The target was a sterol carrier protein from Halobacteriales, possibly a single domain of it.

Target sequence: MADTFPSEEWMAAWRETVNADEEYGEKAAEWGVDFDGDMVFYLAADDRLPEDRLFFVELEGGTVHDTYEIGSLDEVAHGFVFRGIYSDWVRLTQGAVGAIDGLMTGTFELDGDMQRVLQFSDAAARLVDLAAAVESDYRY

Starting minibinder: NELKERAIAKVRAAAEEIIELVEELGSGPGNKRLVFRTKKQIERAQNRAIHQIIREDLSEEELEEIVAEFIEELVDILEDFIKALQ

Co-folded model of the target and the binder:
């Protein structure tokens, strides 16, 4: 059964997929261990998505510990915000654009320590690959 | 609503107070990682409590219960921190 992207159900399916993946677990083993690795996925509104959608992700030690939707950035303590418009997020989750390439071209914006993200570029690539494995309904 | 705002304020105030205590008690050498981890535990607990308060249609009694449970969690975090201090 496909989950609507974006939704809490989609995020939960992605979390399960990531947490079952040994490769991600190995590549991200040190993410968030000695710094705040918790992140907000910020899907900005565009022609298709009528309002911003924000999802908090507890990301640490090669595991996604929790995911839930929030209304604004100040609702959660977080170390990173990964922001882009909905249509670019769709391309990302379909494997059509990479997270690092998106940051370098300005397609996505990062608030947080960019050097940390670049040090973990293989883990970031794996997260995107795993998002493409989630059965998704892109109804917007 | 005013009830939710007051509950959130209590959650934030309690978290701030315990974070300050953790920083003070853990100021000695050798405790930097422990202090960081403890503050992160407190922040995640705060995030979840605030999320519950915002999302749910809650009575005054239910809001008080969420705050009370959060405070119990903070006490547990603090106790574990104190046991681990060098």
């Amino acid at each position: 059964m496909a989950d609507t992207f974006p939704s809490e159900e989609w995020m939960a399916a992605w979390r399960e997929t990531v947490n079952a993946d040994e490769e991600y677990g190995e590549k991200a083993a040190e993410w968030g261990v000695d710094f705040d690795g918790d992140m907000v996925f910020y899907l900005a509104a565009d022609d298709r998505l009528p309002e911003d959608r924000l999802f908090f992700v507890e990301l640490e030690g090669g595991t996604v510990h929790d995911t839930y939707e929030i209304g604004s950035l100040d609702e959660v303590a977080h170390g990173f915000v990964f922001r882009g418009i909905y249509s670019d997020w769709v391309r990302l989750t379909q494997g059509a654009v990479g997270a690092i390439d998106g940051l370098m071209t300005g397609t996505f914006e990062l608030d947080g320590d960019m050097q940390r993200v670049l040090q973990f570029s293989d883990a970031a690539a794996r997260l995107v690959d795993l998002a493409a494995a989630v059965e998704s309904d892109y109804r917007y | 609503n005013e009830l939710k705002e007051r509950a959130i304020a209590k959650v934030r105030a309690a978290a701030e107070e315990i974070i300050e205590l953790v920083e003070e008690l853990g100021s000695g050498p050798g405790n930097k990682r422990l202090v960081f981890r403890t503050k992160k535990q407190i922040e995640r607990a705060q995030n979840r409590a605030i999320h519950q308060i915002i999302r749910e249609d809650l009575s005054e009694e239910e809001l008080e219960e969420i705050v009370a449970e959060f405070i119990e969690e903070l006490v547990d975090i603090l106790e574990d921190f104190i046991k681990a201090l060098q």

All structures and effects reported here were computed predictions, not measurements.

## Candidate 1

With E16A+E43L, predicted binding went up. On the binder's second helix, E43 had rested against target A77 while holding its negative charge near target D36. Leucine kept the A77 contact and probably relieved that repulsion. Position 16, on the first helix, made no steady contact, though its contribution could not be separated. This candidate became the incumbent.

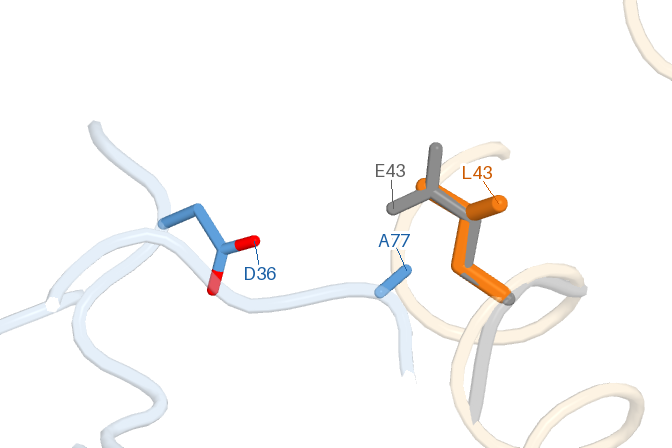
E43L beside target D36 and A77, with the old side chain gray, the new one orange and target residues blue. Dashes in these pictures mark polar contacts in a single prediction; some don't hold up in repeat predictions, and the text doesn't count them.

## Candidate 2

For R33N+L43I+N47E, the predicted outcome against the incumbent was a loss. All three lay on the second helix. Neutral N33 gave up the salt bridge to target D34, and isoleucine, branched close to its backbone, only grazed target A77. E47 kept a hydrogen bond to the A77 backbone but packed less against that residue, and brought negative charge to an acidic surface.

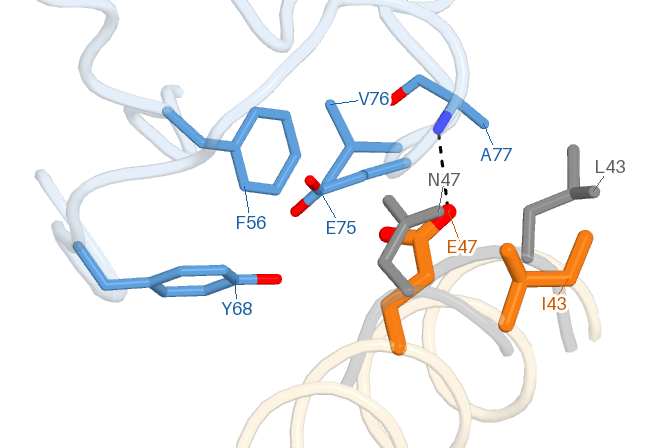
N47E and L43I with target Y68, E75, V76 and A77.

## Candidate 3

The change R37Y+R44E+R48V made the modelled hold much looser, and the binder could not be placed reliably. Further along the second helix from position 33, these arginines had formed salt bridges with the target: R37 with E60, R44 with D38, E58 and E60, and R48 with D66. Removing all three and facing the acids with a glutamate probably destroyed the charge match.

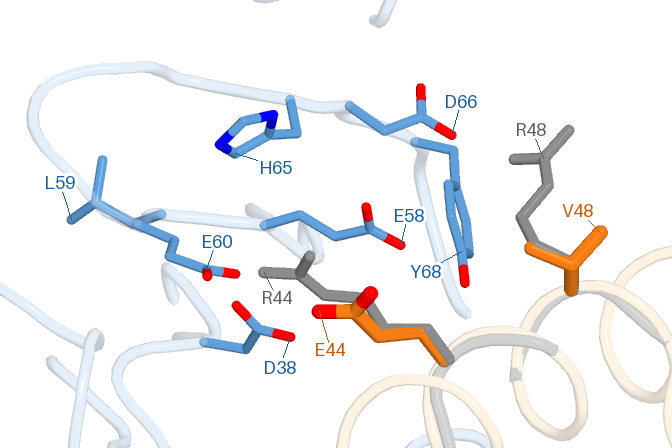
R44E and R48V laid onto the earlier pose, near target D38, E58, E60 and D66.

## Candidate 4

After K40R+R44H+V75A, predicted affinity improved. In the middle of the second helix, R40 kept the lysine's salt bridges to target D36 and D38 and lay against D36, but lost the links to G32 and E60. H44 exchanged three salt bridges for a hydrogen bond to target D38, still resting on E58. Position 75, on the third helix, had no steady contact. Salt bridges alone evidently did not set the outcome. This became the incumbent.

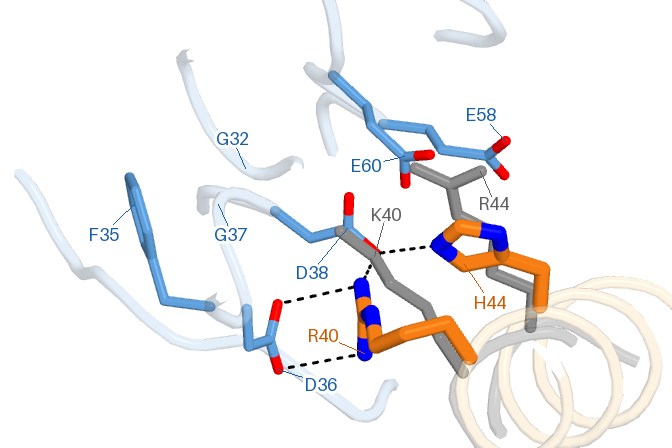
K40R and R44H among target D36, D38, E58 and E60.

## Candidate 5

With R37H+L43V+R48Y, predicted binding went down sharply. H37 leaned on target V33 but lost arginine's hydrogen bond to that backbone and its salt bridge to E60. The shorter V43 scarcely reached target A77, and binder R33 parted from target D34. Y48 settled against target Y68, which arginine had only brushed, but this apparently fell well short of compensating.

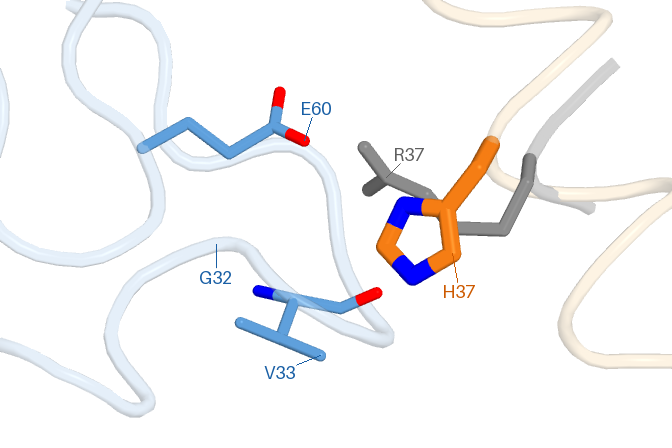
R37H near target G32, V33 and E60.

## Candidate 6

The computed outcome for E2L+R40Q+E64D was a gain. Q40 stayed against target D36 without arginine's two salt bridges, while binder R37 acquired a hydrogen bond to the target's G32 backbone. A smaller, neutral neighbor may have let R37 settle better. Positions 2 and 64, on the first and third helices, made no steady contact but could have contributed. This became the incumbent.

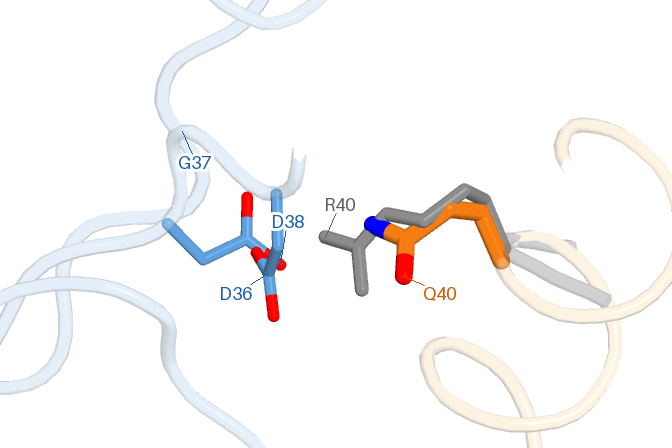
R40Q beside target D36, G37 and D38.

## Candidate 7

R33S+F36Y+H51F greatly loosened the predicted hold and left no dependable binding geometry. Binder R33 had paired with target D34, F36 had lain against D34 and F35 of the same loop, and H51, late in the second helix, had rested on target Y68. Serine could not supply the salt bridge, but the effects of the two ring changes remained unresolved.

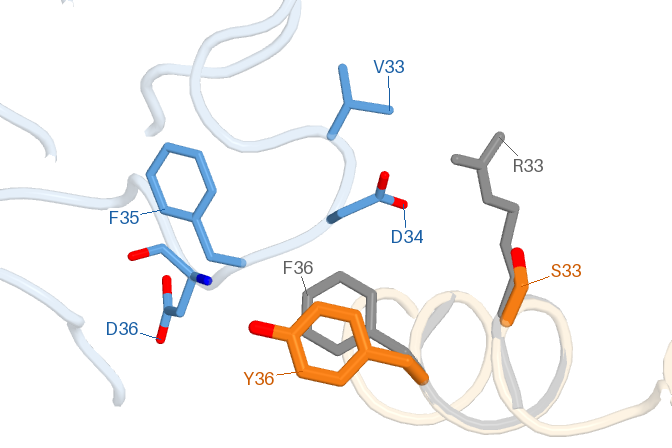
F36Y and R33S laid onto the earlier pose, beside target D34 and F35.

## Candidate 8

After Q40L+N47S+H51N, predicted affinity worsened greatly, and the binder's placement was uncertain. N47 had packed against target V76 and A77, hydrogen-bonded to the A77 backbone and, through its own backbone, bonded to Y68. Serine was probably too short to do all this. The candidate also removed the ring that met target Y68 and the amide beside target D36.

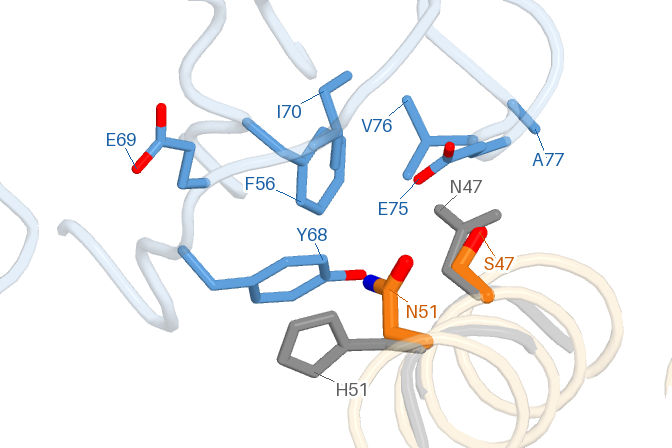
N47S and H51N laid onto the earlier pose, near target Y68, V76 and A77.

## Candidate 9

With N1S+Q40K+H44R, predicted binding went down. The binder's first residue had no steady contact. K40 left target D36 for G32 and E60, and R44 regained salt bridges to target D38, E58 and E60. However, the hydrogen bonds from binder R37 to target G32 and binder N47 to target Y68 disappeared. The added charges may have displaced better-fitting contacts.

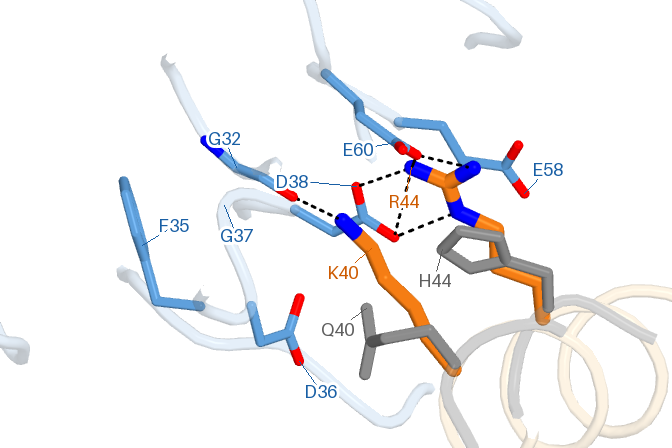
H44R and Q40K among target G32, D38, E58 and E60.

## Candidate 10

Against the incumbent, Q40M+H44R was a predicted wash and was not kept. Methionine lay against target D36 as glutamine had, suggesting that the amide was dispensable. R44 formed salt bridges with target D38 and E60, but binder R37 lost both bonds to the target backbone and N47 lost its bond to target Y68. Gains and losses seemed to cancel.

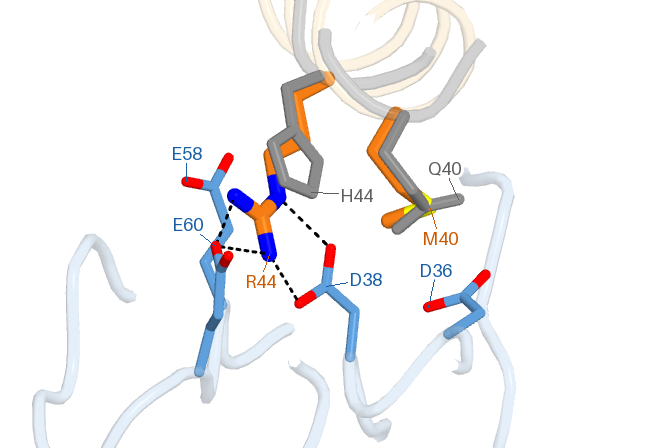
H44R and Q40M with target D36, D38, E58 and E60.

## Candidate 11

The change R12Q+R37K+R55W made the modelled hold looser. On the first helix, Q12 lost arginine's hydrogen bond to the target's D74 backbone. K37 kept the charge yet made no steady contact, suggesting that arginine's reach and multiple hydrogen-bond donors mattered. Near the end of the second helix, W55 traded a salt bridge with target E8 for packing on E69 and I70 and a hydrogen bond to E75.

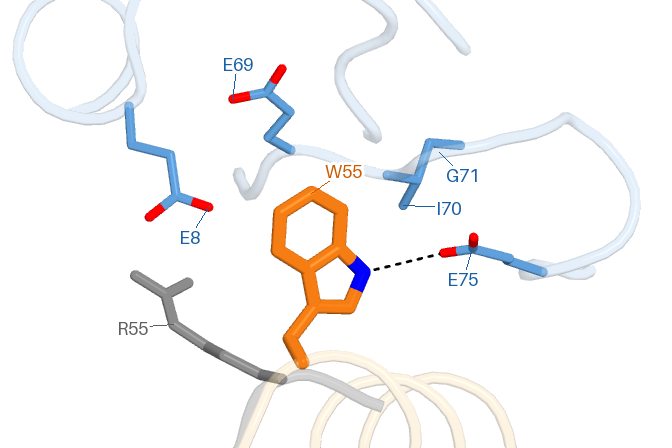
R55W near target E8, E69, I70 and E75.

## Candidate 12

After F36Y+H44R+R55E, predicted affinity worsened markedly. Y36 preserved its packing and added hydrogen bonds to the target backbone at F35 and D36. R44 again traded histidine's hydrogen bond for salt bridges, and again binder R37 and N47 lost hydrogen bonds. E55 broke the pairing with target E8. This charge reversal was a plausible cause, although tyrosine could not be cleared.

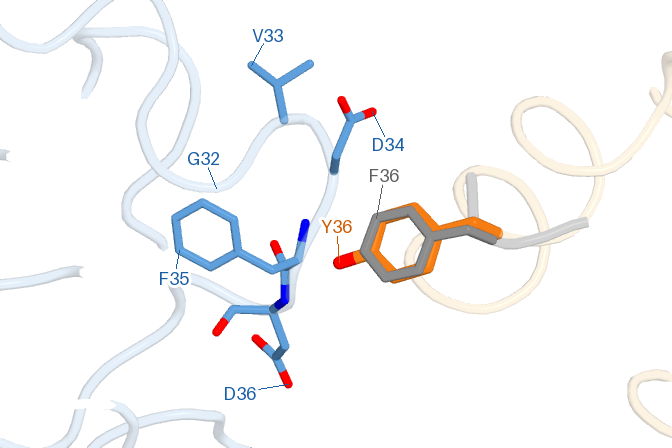
F36Y beside target D34, F35 and D36.

## Candidate 13

With Q40L+L43E+I71K, predicted binding fell steeply. L40 still rested on target D36 and E43 on A77, but the glutamate restored the like charge near D36, consistent with the repulsion inferred in candidate 1. Position 71, on the third helix, made no steady target contact. Lysine there might instead have disturbed the binder's own packing.

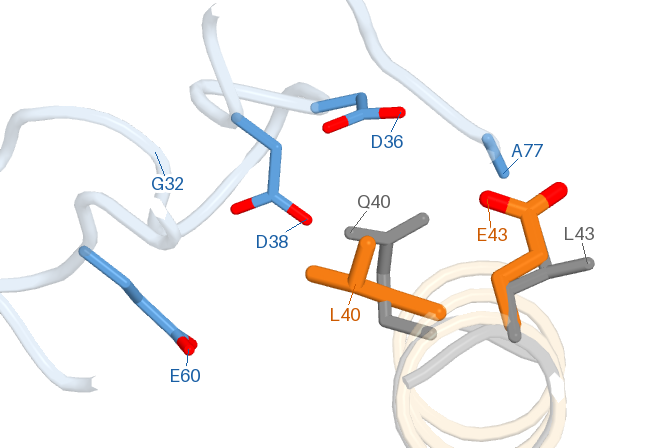
Q40L and L43E with target D36, D38 and A77.

## Candidate 14

The predicted outcome for H51N+I54R was a loss. N51 still met target Y68, and R54, one turn further along the helix, added a salt bridge to the contact isoleucine had made with target E75. These contacts did not explain the decline, though an amide offers a tyrosine less surface than a ring does.

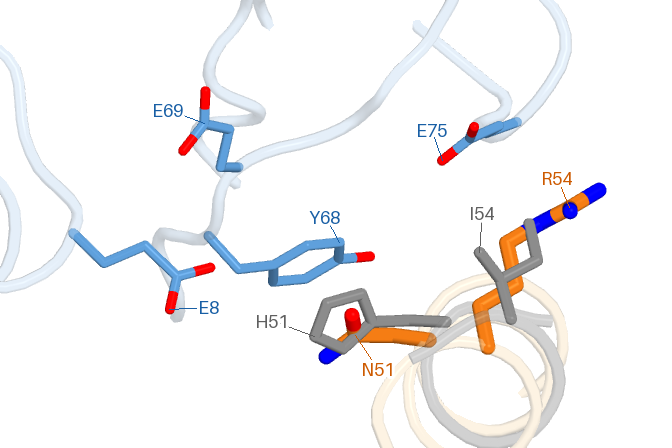
H51N and I54R near target Y68 and E75.

## Candidate 15

R37N+R48L made the modelled hold far looser, with no reliable placement of the binder. R48 had only skimmed target E58 and Y68, whereas R37 had tied the target's G32, V33 and E60 together. Short, neutral asparagine was therefore the likelier cause, although both substitutions removed positive charge.

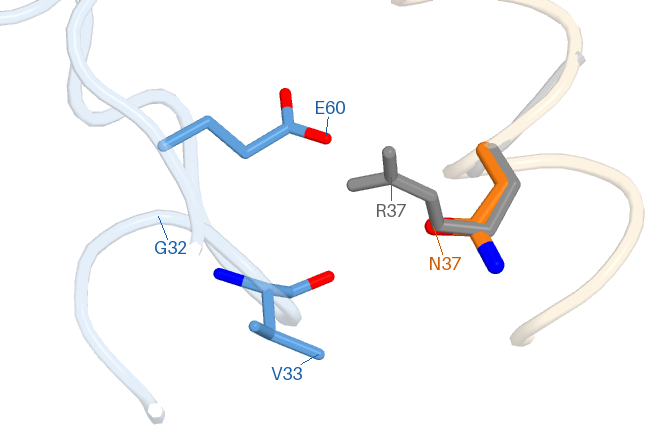
R37N laid onto the earlier pose, near target G32, V33 and E60.

## Candidate 16

After R33H+R37E, predicted affinity worsened greatly. H33 hardly reached target D34, arginine's former salt-bridge partner, and E37 made no steady contact. Glutamate could neither donate hydrogen bonds to the target backbone nor pair with target E60, so this stretch of helix probably lost its anchorage.

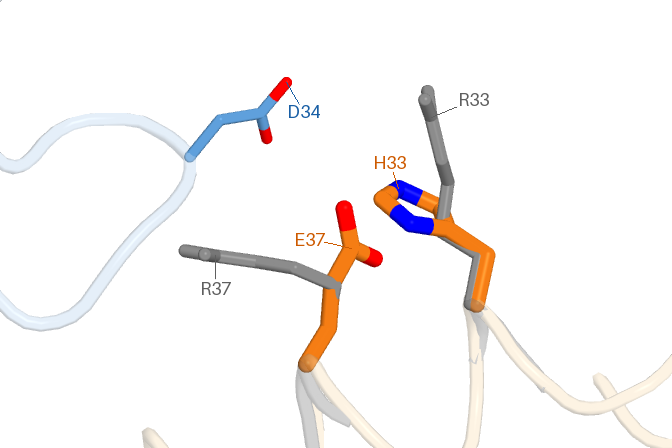
R37E and R33H near target D34, with the old binder laid onto the new pose.

## Candidate 17

With R37Q+I50V+H51Y, predicted binding went down sharply. Y51 stayed on target Y68 and added a hydrogen bond to E8, while position 50 only grazed target E75 before and after. Q37 retained none of arginine's contacts, which most plausibly explained the drop.

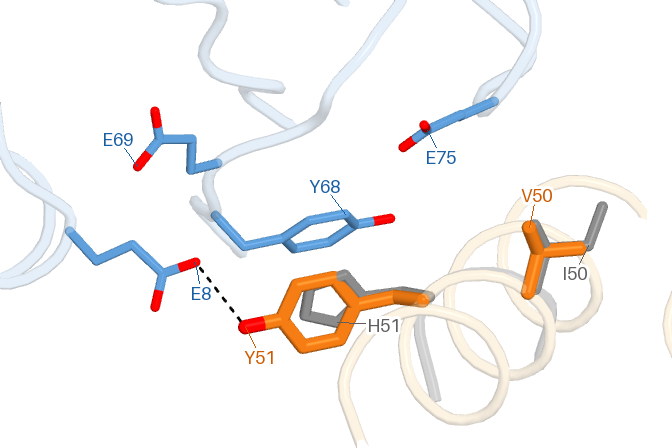
H51Y and I50V near target E8, Y68 and E75.

## Candidate 18

For R37K+N47L+R48K, the computed outcome was a large loss, and the binding geometry was uncertain. Both lysines preserved charge, but K37 had already failed to reproduce arginine's contacts in candidate 11, and position 48 had offered little contact to lose. Leucine at 47 also lacked a side-chain donor for the target's A77 backbone.

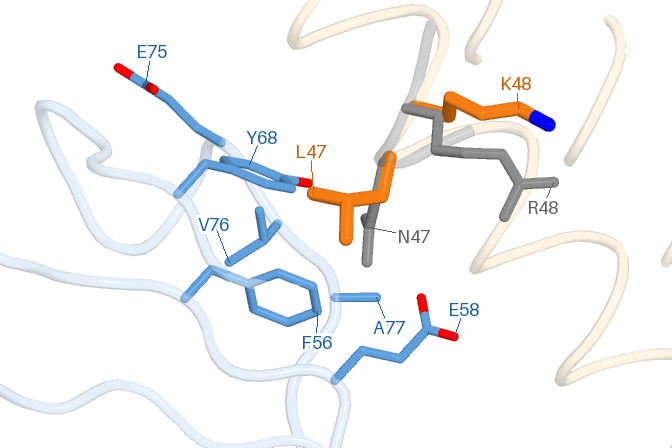
N47L and R48K laid onto the earlier pose, near target E58, Y68, V76 and A77.

## What the predictions favored

Candidate 6 was the best overall, with a confidently modelled interface and far better predicted binding than the start. It carried E2L+E16A+K40Q+E43L+R44H+E64D+V75A.

Final sequence: NLLKERAIAKVRAAAAEIIELVEELGSGPGNKRLVFRTKQQILHAQNRAIHQIIREDLSEEELDEIVAEFIEELADILEDFIKALQ

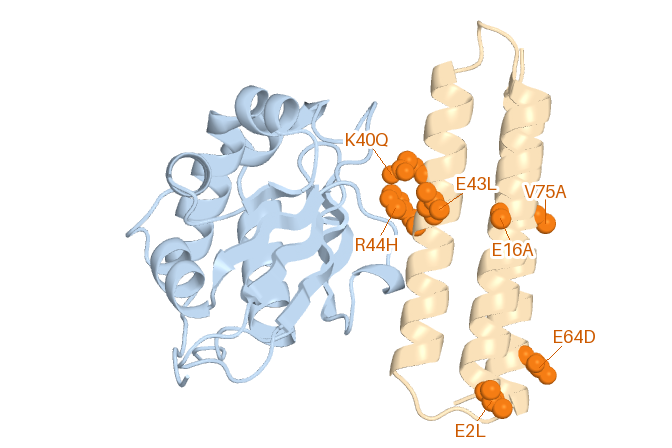
The final complex, with the target pale blue, the binder pale orange and side chains that differ from the start as orange spheres.

The predictions favored a helix laid across the target's acidic surface, with positive charges at particular sites. Because substitutions always came in groups, each preference was an inference. The clearest was binder R37, which bonded to the target's G32 and V33 backbone and paired with E60. Every candidate that replaced it fared worse, even with lysine. Binder R33 and R55 paired with target D34 and E8, and R12 reached the target's D74 backbone.

Elsewhere, fit seemed to count for more than charge. The favored binder set F36 against target D34 and F35, L43 against A77, N47's amide against the A77 backbone, H51's ring against Y68 and I54 against E75. Neutral glutamine or methionine served at position 40 beside target D36, and histidine at 44 served beside target D38 and E58.

The predictions argued against acidic residues facing the target's acids, especially at 37 and 43, against shorter or β-branched replacements for L43, and against extra salt bridges that came at the cost of the hydrogen bonds made by R37 and N47.